# Nanobody substitutions against a bacterial DUF2218 protein

The target is a bacterial protein containing a DUF2218 domain. The site considered here combines a helical surface rich in charged and polar side chains, the loop that follows it, and part of the N-terminal strand.

Target sequence: MTTVRADVRTDTPARWAKQLASHLGRKLTQEETPSGPQVVMDGEHGSARCLMDTTRPDVLRLEVEGSSPEVAERLTHVVGSHLERFGQKAGLVVEWHTP

Starting nanobody (VHH, 126 residues): QVQLVETGGGLVQPGGSLRLSCTASGFTVSFSEMNWVRQAPGKGLEWLSGITILGGRIYYADSVKGRFTISRDNAKNTLYLQMNSLQPDDTAVYFCAKHAGYFSGGKYILTGMGYWGQGTQVTVSS

Here is the predicted structure of the unmutated complex.
Amino acid sequence: MTTVRADVRTDTPARWAKQLASHLGRKLTQEETPSGPQVVMDGEHGSARCLMDTTRPDVLRLEVEGSSPEVAERLTHVVGSHLERFGQKAGLVVEWHTP
Amino acid sequence: QVQLVETGGGLVQPGGSLRLSCTASGFTVSFSEMNWVRQAPGKGLEWLSGITILGGRIYYADSVKGRFTISRDNAKNTLYLQMNSLQPDDTAVYFCAKHAGYFSGGKYILTGMGYWGQGTQVTVSS
């Protein structure tokens, strides 16, 4: 329904995806997909998922899909702020676009 | 090489107005959740306002609602805070920030994460 995407340039997309999914999986549902890990945020106000696509060696692609713009934005907030914190020394920047 | 630079602070009389600017480099403000946050002397951080990435939704803290207006100029990659009806209690260092926290239960929670500018001093005094 609502989709936003960020392409995060990095030489180690699988490492960041693993760290991010593991951390968020403490509170969110963690799943594996053929393209990489994903996390699911479910609640009474809707659901969202974020795929951490590691299929390209120089990009971590984050794809958030939510049942509404509000729940999608909440998950982009959670995913983006944590990834930037983990990768601050490496200069990671998360910028969200509508595909 | 992410950088946020706040300008436009200064000394203003009570009831006066100031417009703060935050120029970003290393990322695009319209693709990021952006916030204004202030810190009064001897106090903690206070979130003031933010713009979301979807639909450009704008939120304000109750303490500034109706007096402050957040906006952005995508061509200049710049975030603004228009501050009207300033009072001595508005004296603080004002920061702009990228992804400084999150909403939970209708409240914005600052986590100290994200990218922050150096701040600009606003002083409201006779």

All structures and binding effects described here are predicted by computer, and none is measured in a laboratory. Residues are numbered sequentially along each chain, without an antibody numbering scheme. Each variant is made from, and compared with, the baseline, meaning the best design so far.

## Variant 1: T28K

Lysine replaces Thr28 in the binder's CDR1. The starting design has no reliably modelled position on the target, so its contacts are unknown. Predicted binding is about the same. The variant's placement is also uncertain, and the baseline stays.

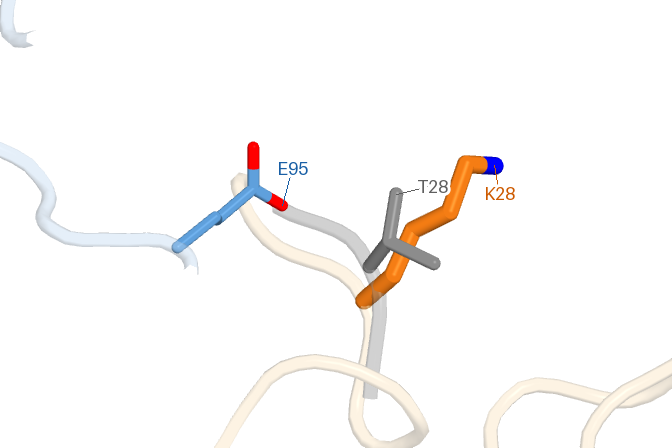
T28K near target Glu95, with the old side chain gray, the new one orange and target residues blue. Only one of the repeated predictions is pictured each time, with dashes for its possible hydrogen bonds; the text goes by what most predictions agree on, which may be fewer bonds.

## Variant 2: R57M

In CDR2, positively charged Arg57 becomes a neutral methionine. This variant comes out behind in the prediction. The lost charge may matter at a site rich in glutamates, but no dependable structure supports that inference.

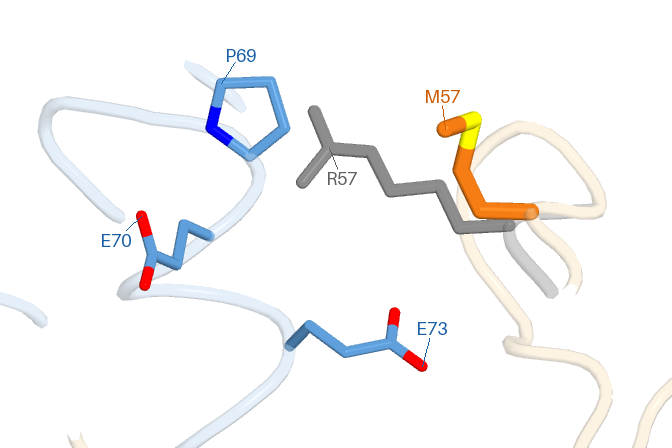
R57M with target Pro69, Glu70 and Glu73.

## Variant 3: F27N

Aromatic Phe27 in CDR1 gives way to a small, polar asparagine. Predicted binding is weaker. The substitution removes hydrophobic surface, though neither complex is defined well enough to show a lost contact.

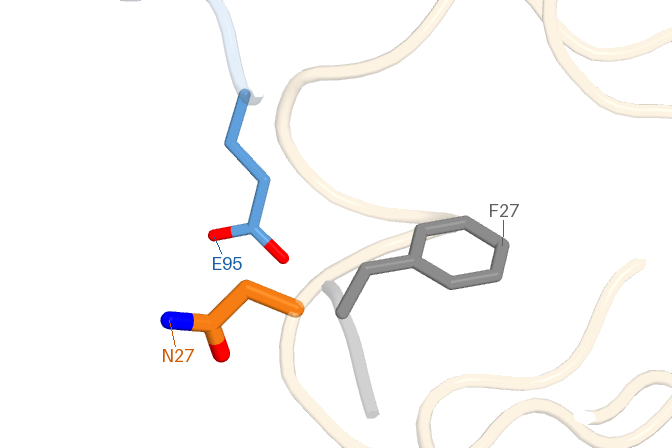
F27N near target Glu95, with the old binder overlaid on the new pose.

## Variant 4: Y108N

Asparagine replaces Tyr108 in CDR3, and the prediction puts the variant behind the baseline. A tyrosine can support its own loop as well as touch a partner, and the uncertain models cannot distinguish these roles.

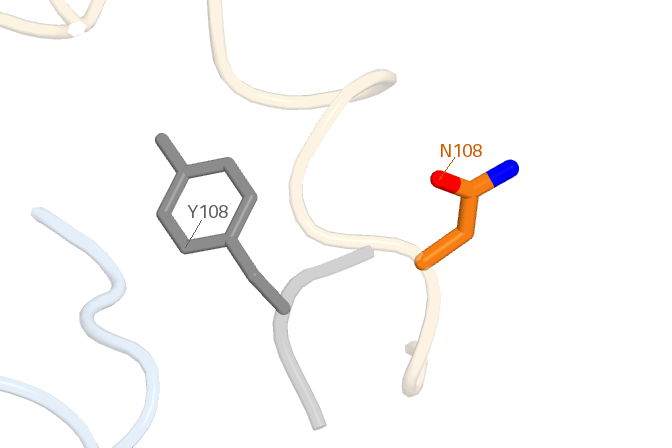
Y108N, with the old binder overlaid on the new pose and no target residue close enough to draw.

## Variant 5: Y115V

Tyr115, at the end of CDR3, becomes a short, branched valine. Predicted binding weakens. The ring and hydroxyl are both gone, but with the placement unresolved, the cause remains open.

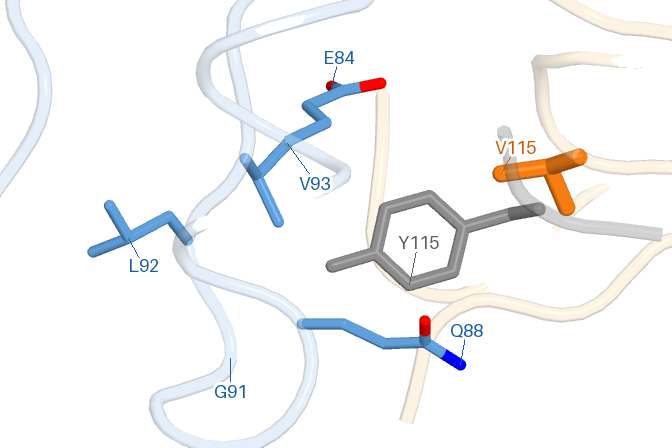
Y115V with target Glu84, Gln88 and Leu92.

## Variant 6: F31Y, L54W and Y102Q

Phe31 in CDR1 gains a hydroxyl, Leu54 in CDR2 grows to tryptophan, and Tyr102 in CDR3 becomes glutamine. The combination comes out behind in the prediction. No reliable complex emerges, and the loss cannot be assigned to one substitution.

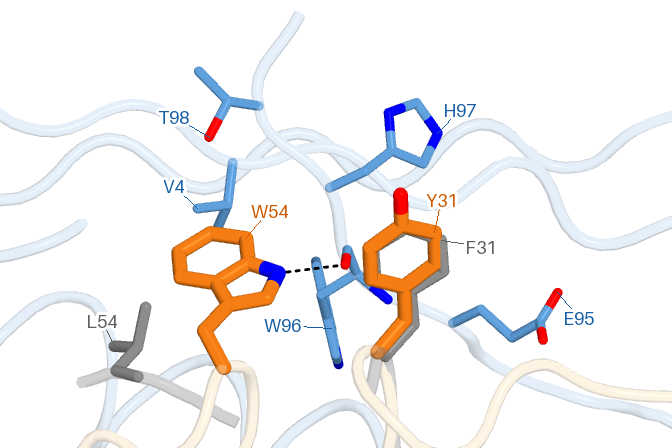
L54W and F31Y with target Val4, Glu95, Trp96 and His97, the old binder overlaid on the new pose.

## Variant 7: L54F

Leu54 alone changes, to phenylalanine. Binding is predicted to be weaker, so the starting design remains the baseline. The ring may be too bulky here, although the binder's position is still uncertain.

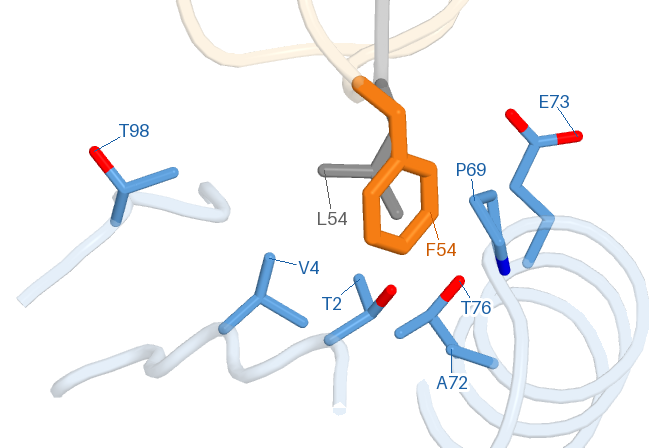
L54F with target Thr2, Val4, Pro69, Ala72 and Glu73.

## Variant 8: L54I

Leu54 becomes its isomer isoleucine, which branches closer to the backbone. Predicted binding is stronger, and this variant becomes the baseline.

The binder now has a well-defined modelled position. Ile54 rests against target Thr2 and Val4 on the strand and Pro69, Ala72 and Glu73 on the helix, while its backbone hydrogen-bonds to Glu73. Since the isomers match in size and are similarly hydrophobic, shape is the likely difference.

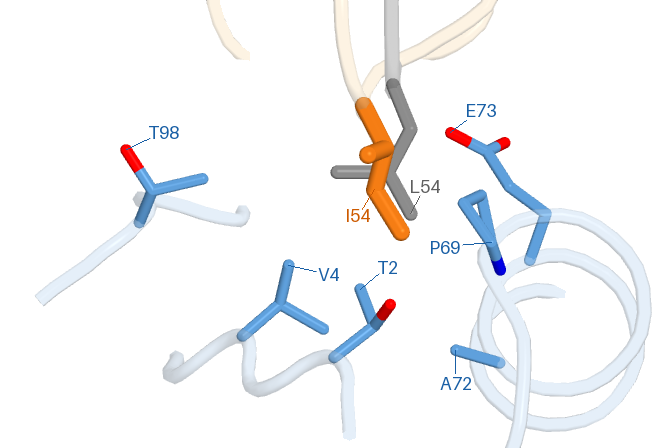
L54I with target Thr2, Val4, Pro69, Ala72 and Glu73.

## Variant 9: I54A, S104T and Y115F

Ile54, which spans strand and helix, shrinks to alanine. Ser104 in CDR3, which grazes target Arg74, becomes threonine. Tyr115, which lies against target Glu84 and hydrogen-bonds to the Leu92 backbone, becomes phenylalanine. Predicted binding is essentially unchanged, and none of these is kept.

Ala54 retains only the Glu73 packing, and Phe115 only the Glu84 packing. Binder Ile53 also loses its backbone hydrogen bond to Glu73. In exchange, Thr104 hydrogen-bonds to target His45, binder Arg57 forms a salt bridge with Glu73, binder His99 meets target His77, and the backbone of binder Gly105 bonds to target Glu70. Gains and losses plausibly cancel.

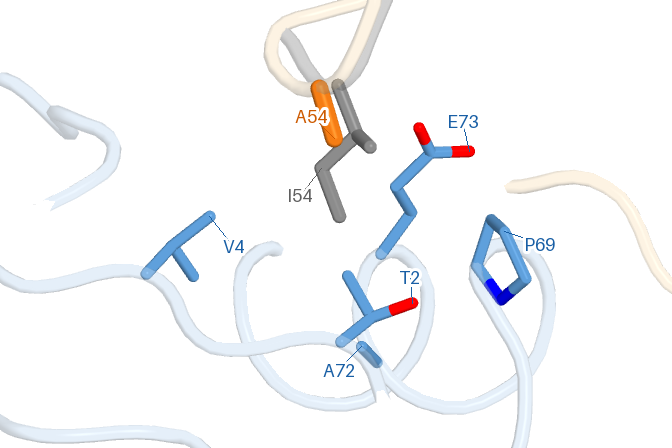
I54A with target Thr2, Val4, Pro69, Ala72 and Glu73.

## Variant 10: Y115K

Lysine replaces Tyr115, the partner of target Glu84 and Leu92. The variant falls behind in the prediction. Its placement becomes unreliable, so contacts cannot explain the loss. Putting a positive charge near a glutamate evidently does not guarantee a gain.

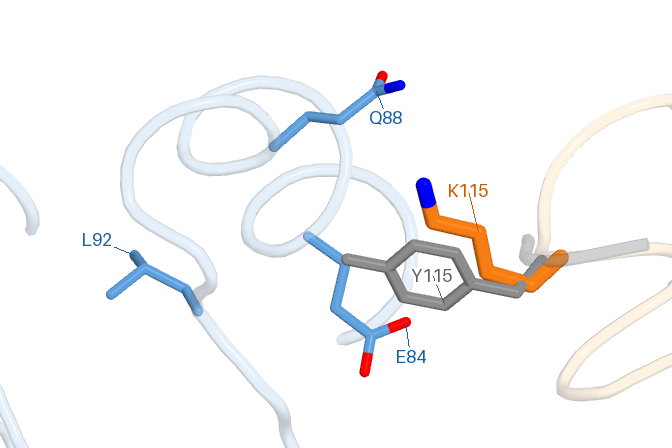
Y115K with target Glu84, Gln88 and Leu92.

## Variant 11: Y115N

The same tyrosine, contacting Glu84 and Leu92, becomes asparagine. The prediction is about level with the baseline, which stays.

Asn115 only brushes Glu84, and binder Phe27 loses its packing against target Glu95, while the Gly105 backbone gains a hydrogen bond to Glu70. A ring at position 115 thus seems dispensable here, though the contacts do not explain why asparagine is tolerated when lysine and, earlier, valine are not.

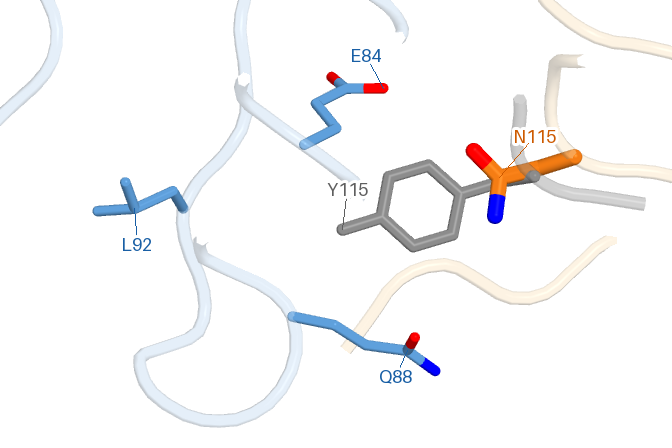
Y115N with target Glu84, Gln88 and Leu92.

## Variant 12: T111D

Thr111 in CDR3, which touches and hydrogen-bonds to target His77, becomes aspartate. The variant comes out ahead in the prediction, and T111D joins L54I in the baseline.

Asp111 keeps both interactions, and the backbone of neighboring Gly112 gains a hydrogen bond to target Arg85. A carboxylate is a good acceptor for a histidine NH, so a better-matched bond may contribute, along with the new backbone contact.

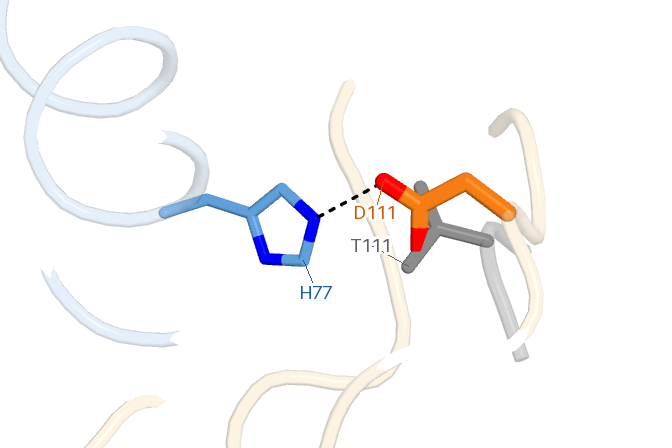
T111D with target His77.

## Variant 13: F103Y, G112A and Y115S

In CDR3, Phe103, which has no consistent target contact, becomes tyrosine. Gly112, bonded to Arg85, becomes alanine, and Tyr115, resting against Glu84, becomes serine. Predicted binding is weaker.

Tyr103 just reaches target Glu70, while neither Ala112 nor Ser115 holds a contact. Losing the Arg85 bond and Glu84 packing may explain the result, but the individual effects cannot be separated.

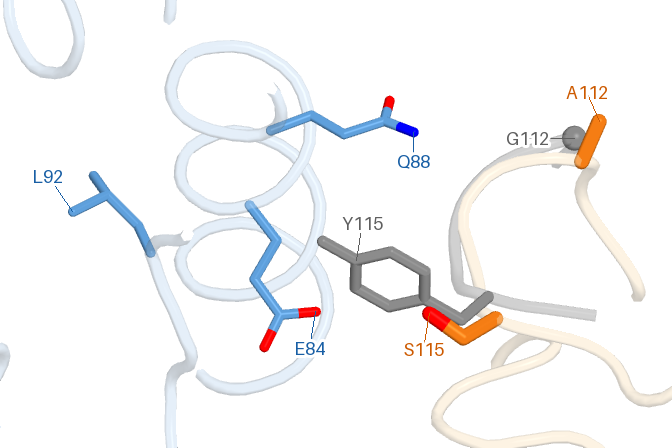
Y115S and G112A with target Glu84, Gln88 and Leu92.

## Variant 14: I53V

Ile53 in CDR2 sits against target Glu73 and Trp96 and bonds to Glu73 through its backbone. Valine shortens it by one carbon. Predicted binding strengthens, and I53V is carried forward.

Val53 makes the same contacts, so they do not explain the gain. The smaller side chain may simply fit with less strain.

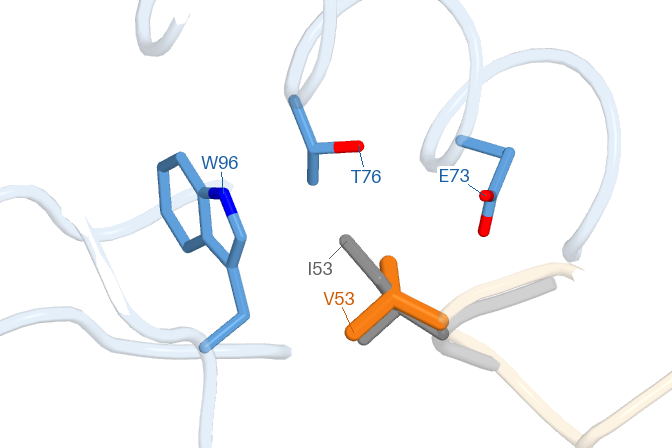
I53V with target Glu73, Thr76 and Trp96.

## Variant 15: H99I

His99 in CDR3, in marginal contact with target His77, Glu84, Val94 and Trp96, becomes isoleucine. In the prediction, this variant trails the baseline.

Ile99 packs against target Ser81, and Tyr115 regains a hydrogen bond to the Leu92 backbone that the current baseline lacks. Gly112, however, loses its bond to Arg85. The exchange appears unfavorable in this sequence.

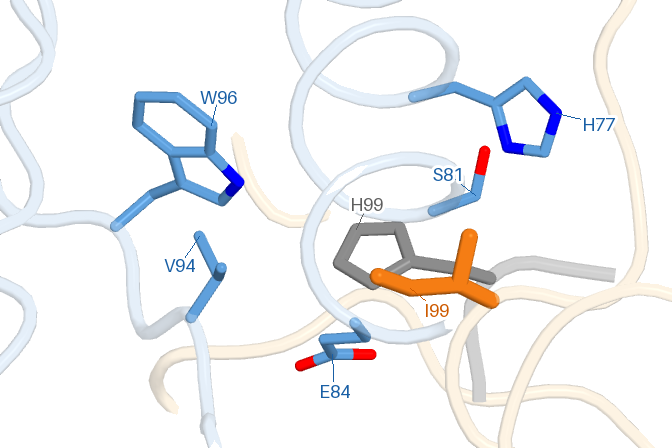
H99I with target His77, Ser81, Glu84, Val94 and Trp96.

## Variant 16: F31N, E33A and H99I

Phe31, which lies against target Glu95 and His97 and shares a backbone-to-backbone hydrogen bond with Trp96, becomes asparagine. Glu33 in CDR1, close to the likewise negative target Glu73, becomes alanine. The loosely engaged His99 becomes isoleucine. Predicted binding is stronger, and all three substitutions are kept.

Asn31 gives up His97 but preserves the other contacts and adds a hydrogen bond to Glu95. Ala33 only skims Glu73, and Ile99 packs against His77 and Ser81. Tyr115 regains its Leu92 bond, while binder Gly101 and Gly112 lose backbone bonds to His77 and Arg85, respectively.

Relief of charge repulsion and the new Glu95 bond are plausible reasons. Because H99I alone is unfavorable, the gain probably depends on one or both CDR1 substitutions, but no variant separates them.

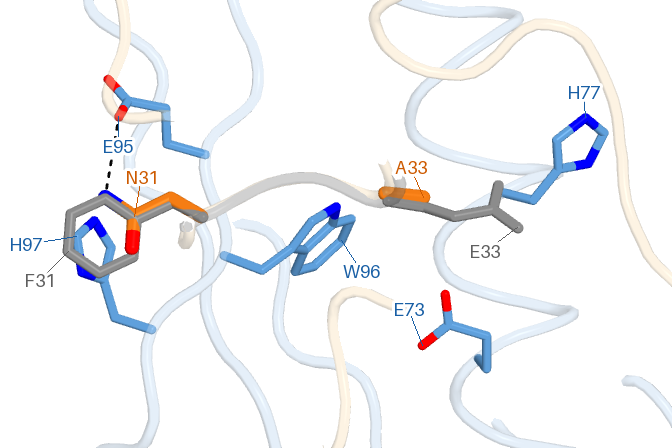
F31N and E33A with target Glu73, His77, Glu95, Trp96 and His97.

## The resulting design

Variant 16 is the best of the series, with far stronger predicted binding than the start and a confidently modelled interface. It carries F31N, E33A, I53V, L54I, H99I and T111D.

Final sequence: QVQLVETGGGLVQPGGSLRLSCTASGFTVSNSAMNWVRQAPGKGLEWLSGITVIGGRIYYADSVKGRFTISRDNAKNTLYLQMNSLQPDDTAVYFCAKIAGYFSGGKYILDGMGYWGQGTQVTVSS

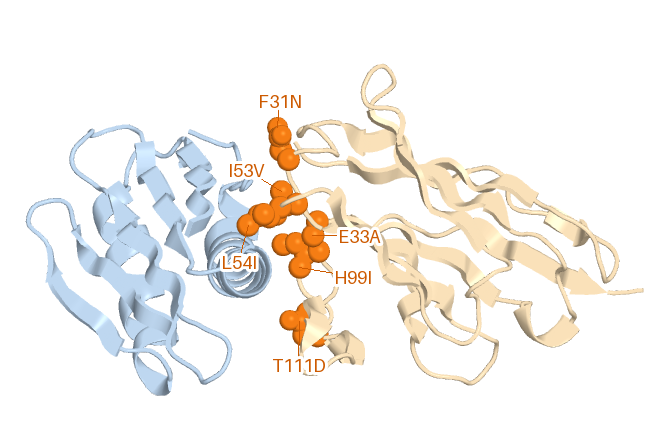
The final complex, with the target pale blue, the binder pale orange and side chains that differ from the start as orange spheres.

## What this target wants from a binder

Where the target's strand meets its helix, the predictions favor compact, beta-branched hydrophobic residues in CDR2: valine at 53 and isoleucine at 54, both with backbone bonds to target Glu73. Nearby, binder Arg57 supplies a positive partner for target Glu70.

Along the helix, the favored CDR3 surrounds target His77 with a hydrogen-bond acceptor, Asp111, and packing from Tyr102 and Ile99, although Ile99 is favored only alongside the CDR1 substitutions. Binder Met113 covers target Ser81, His82 and Arg85, and binder Lys98 pairs with Glu84, but neither position is varied.

Along the target's loop, the best model places binder Phe27, Thr28 and a polar Asn31 against Glu95, with Tyr115 bonding to the Leu92 backbone.

The predictions argue against an aromatic ring at binder position 54, lysine or valine at 115, methionine at 57, and asparagine at 27 or 108, though these variants all lack reliable structures. More tentatively, they favor a small, neutral residue at 33 over a negative charge facing target Glu73.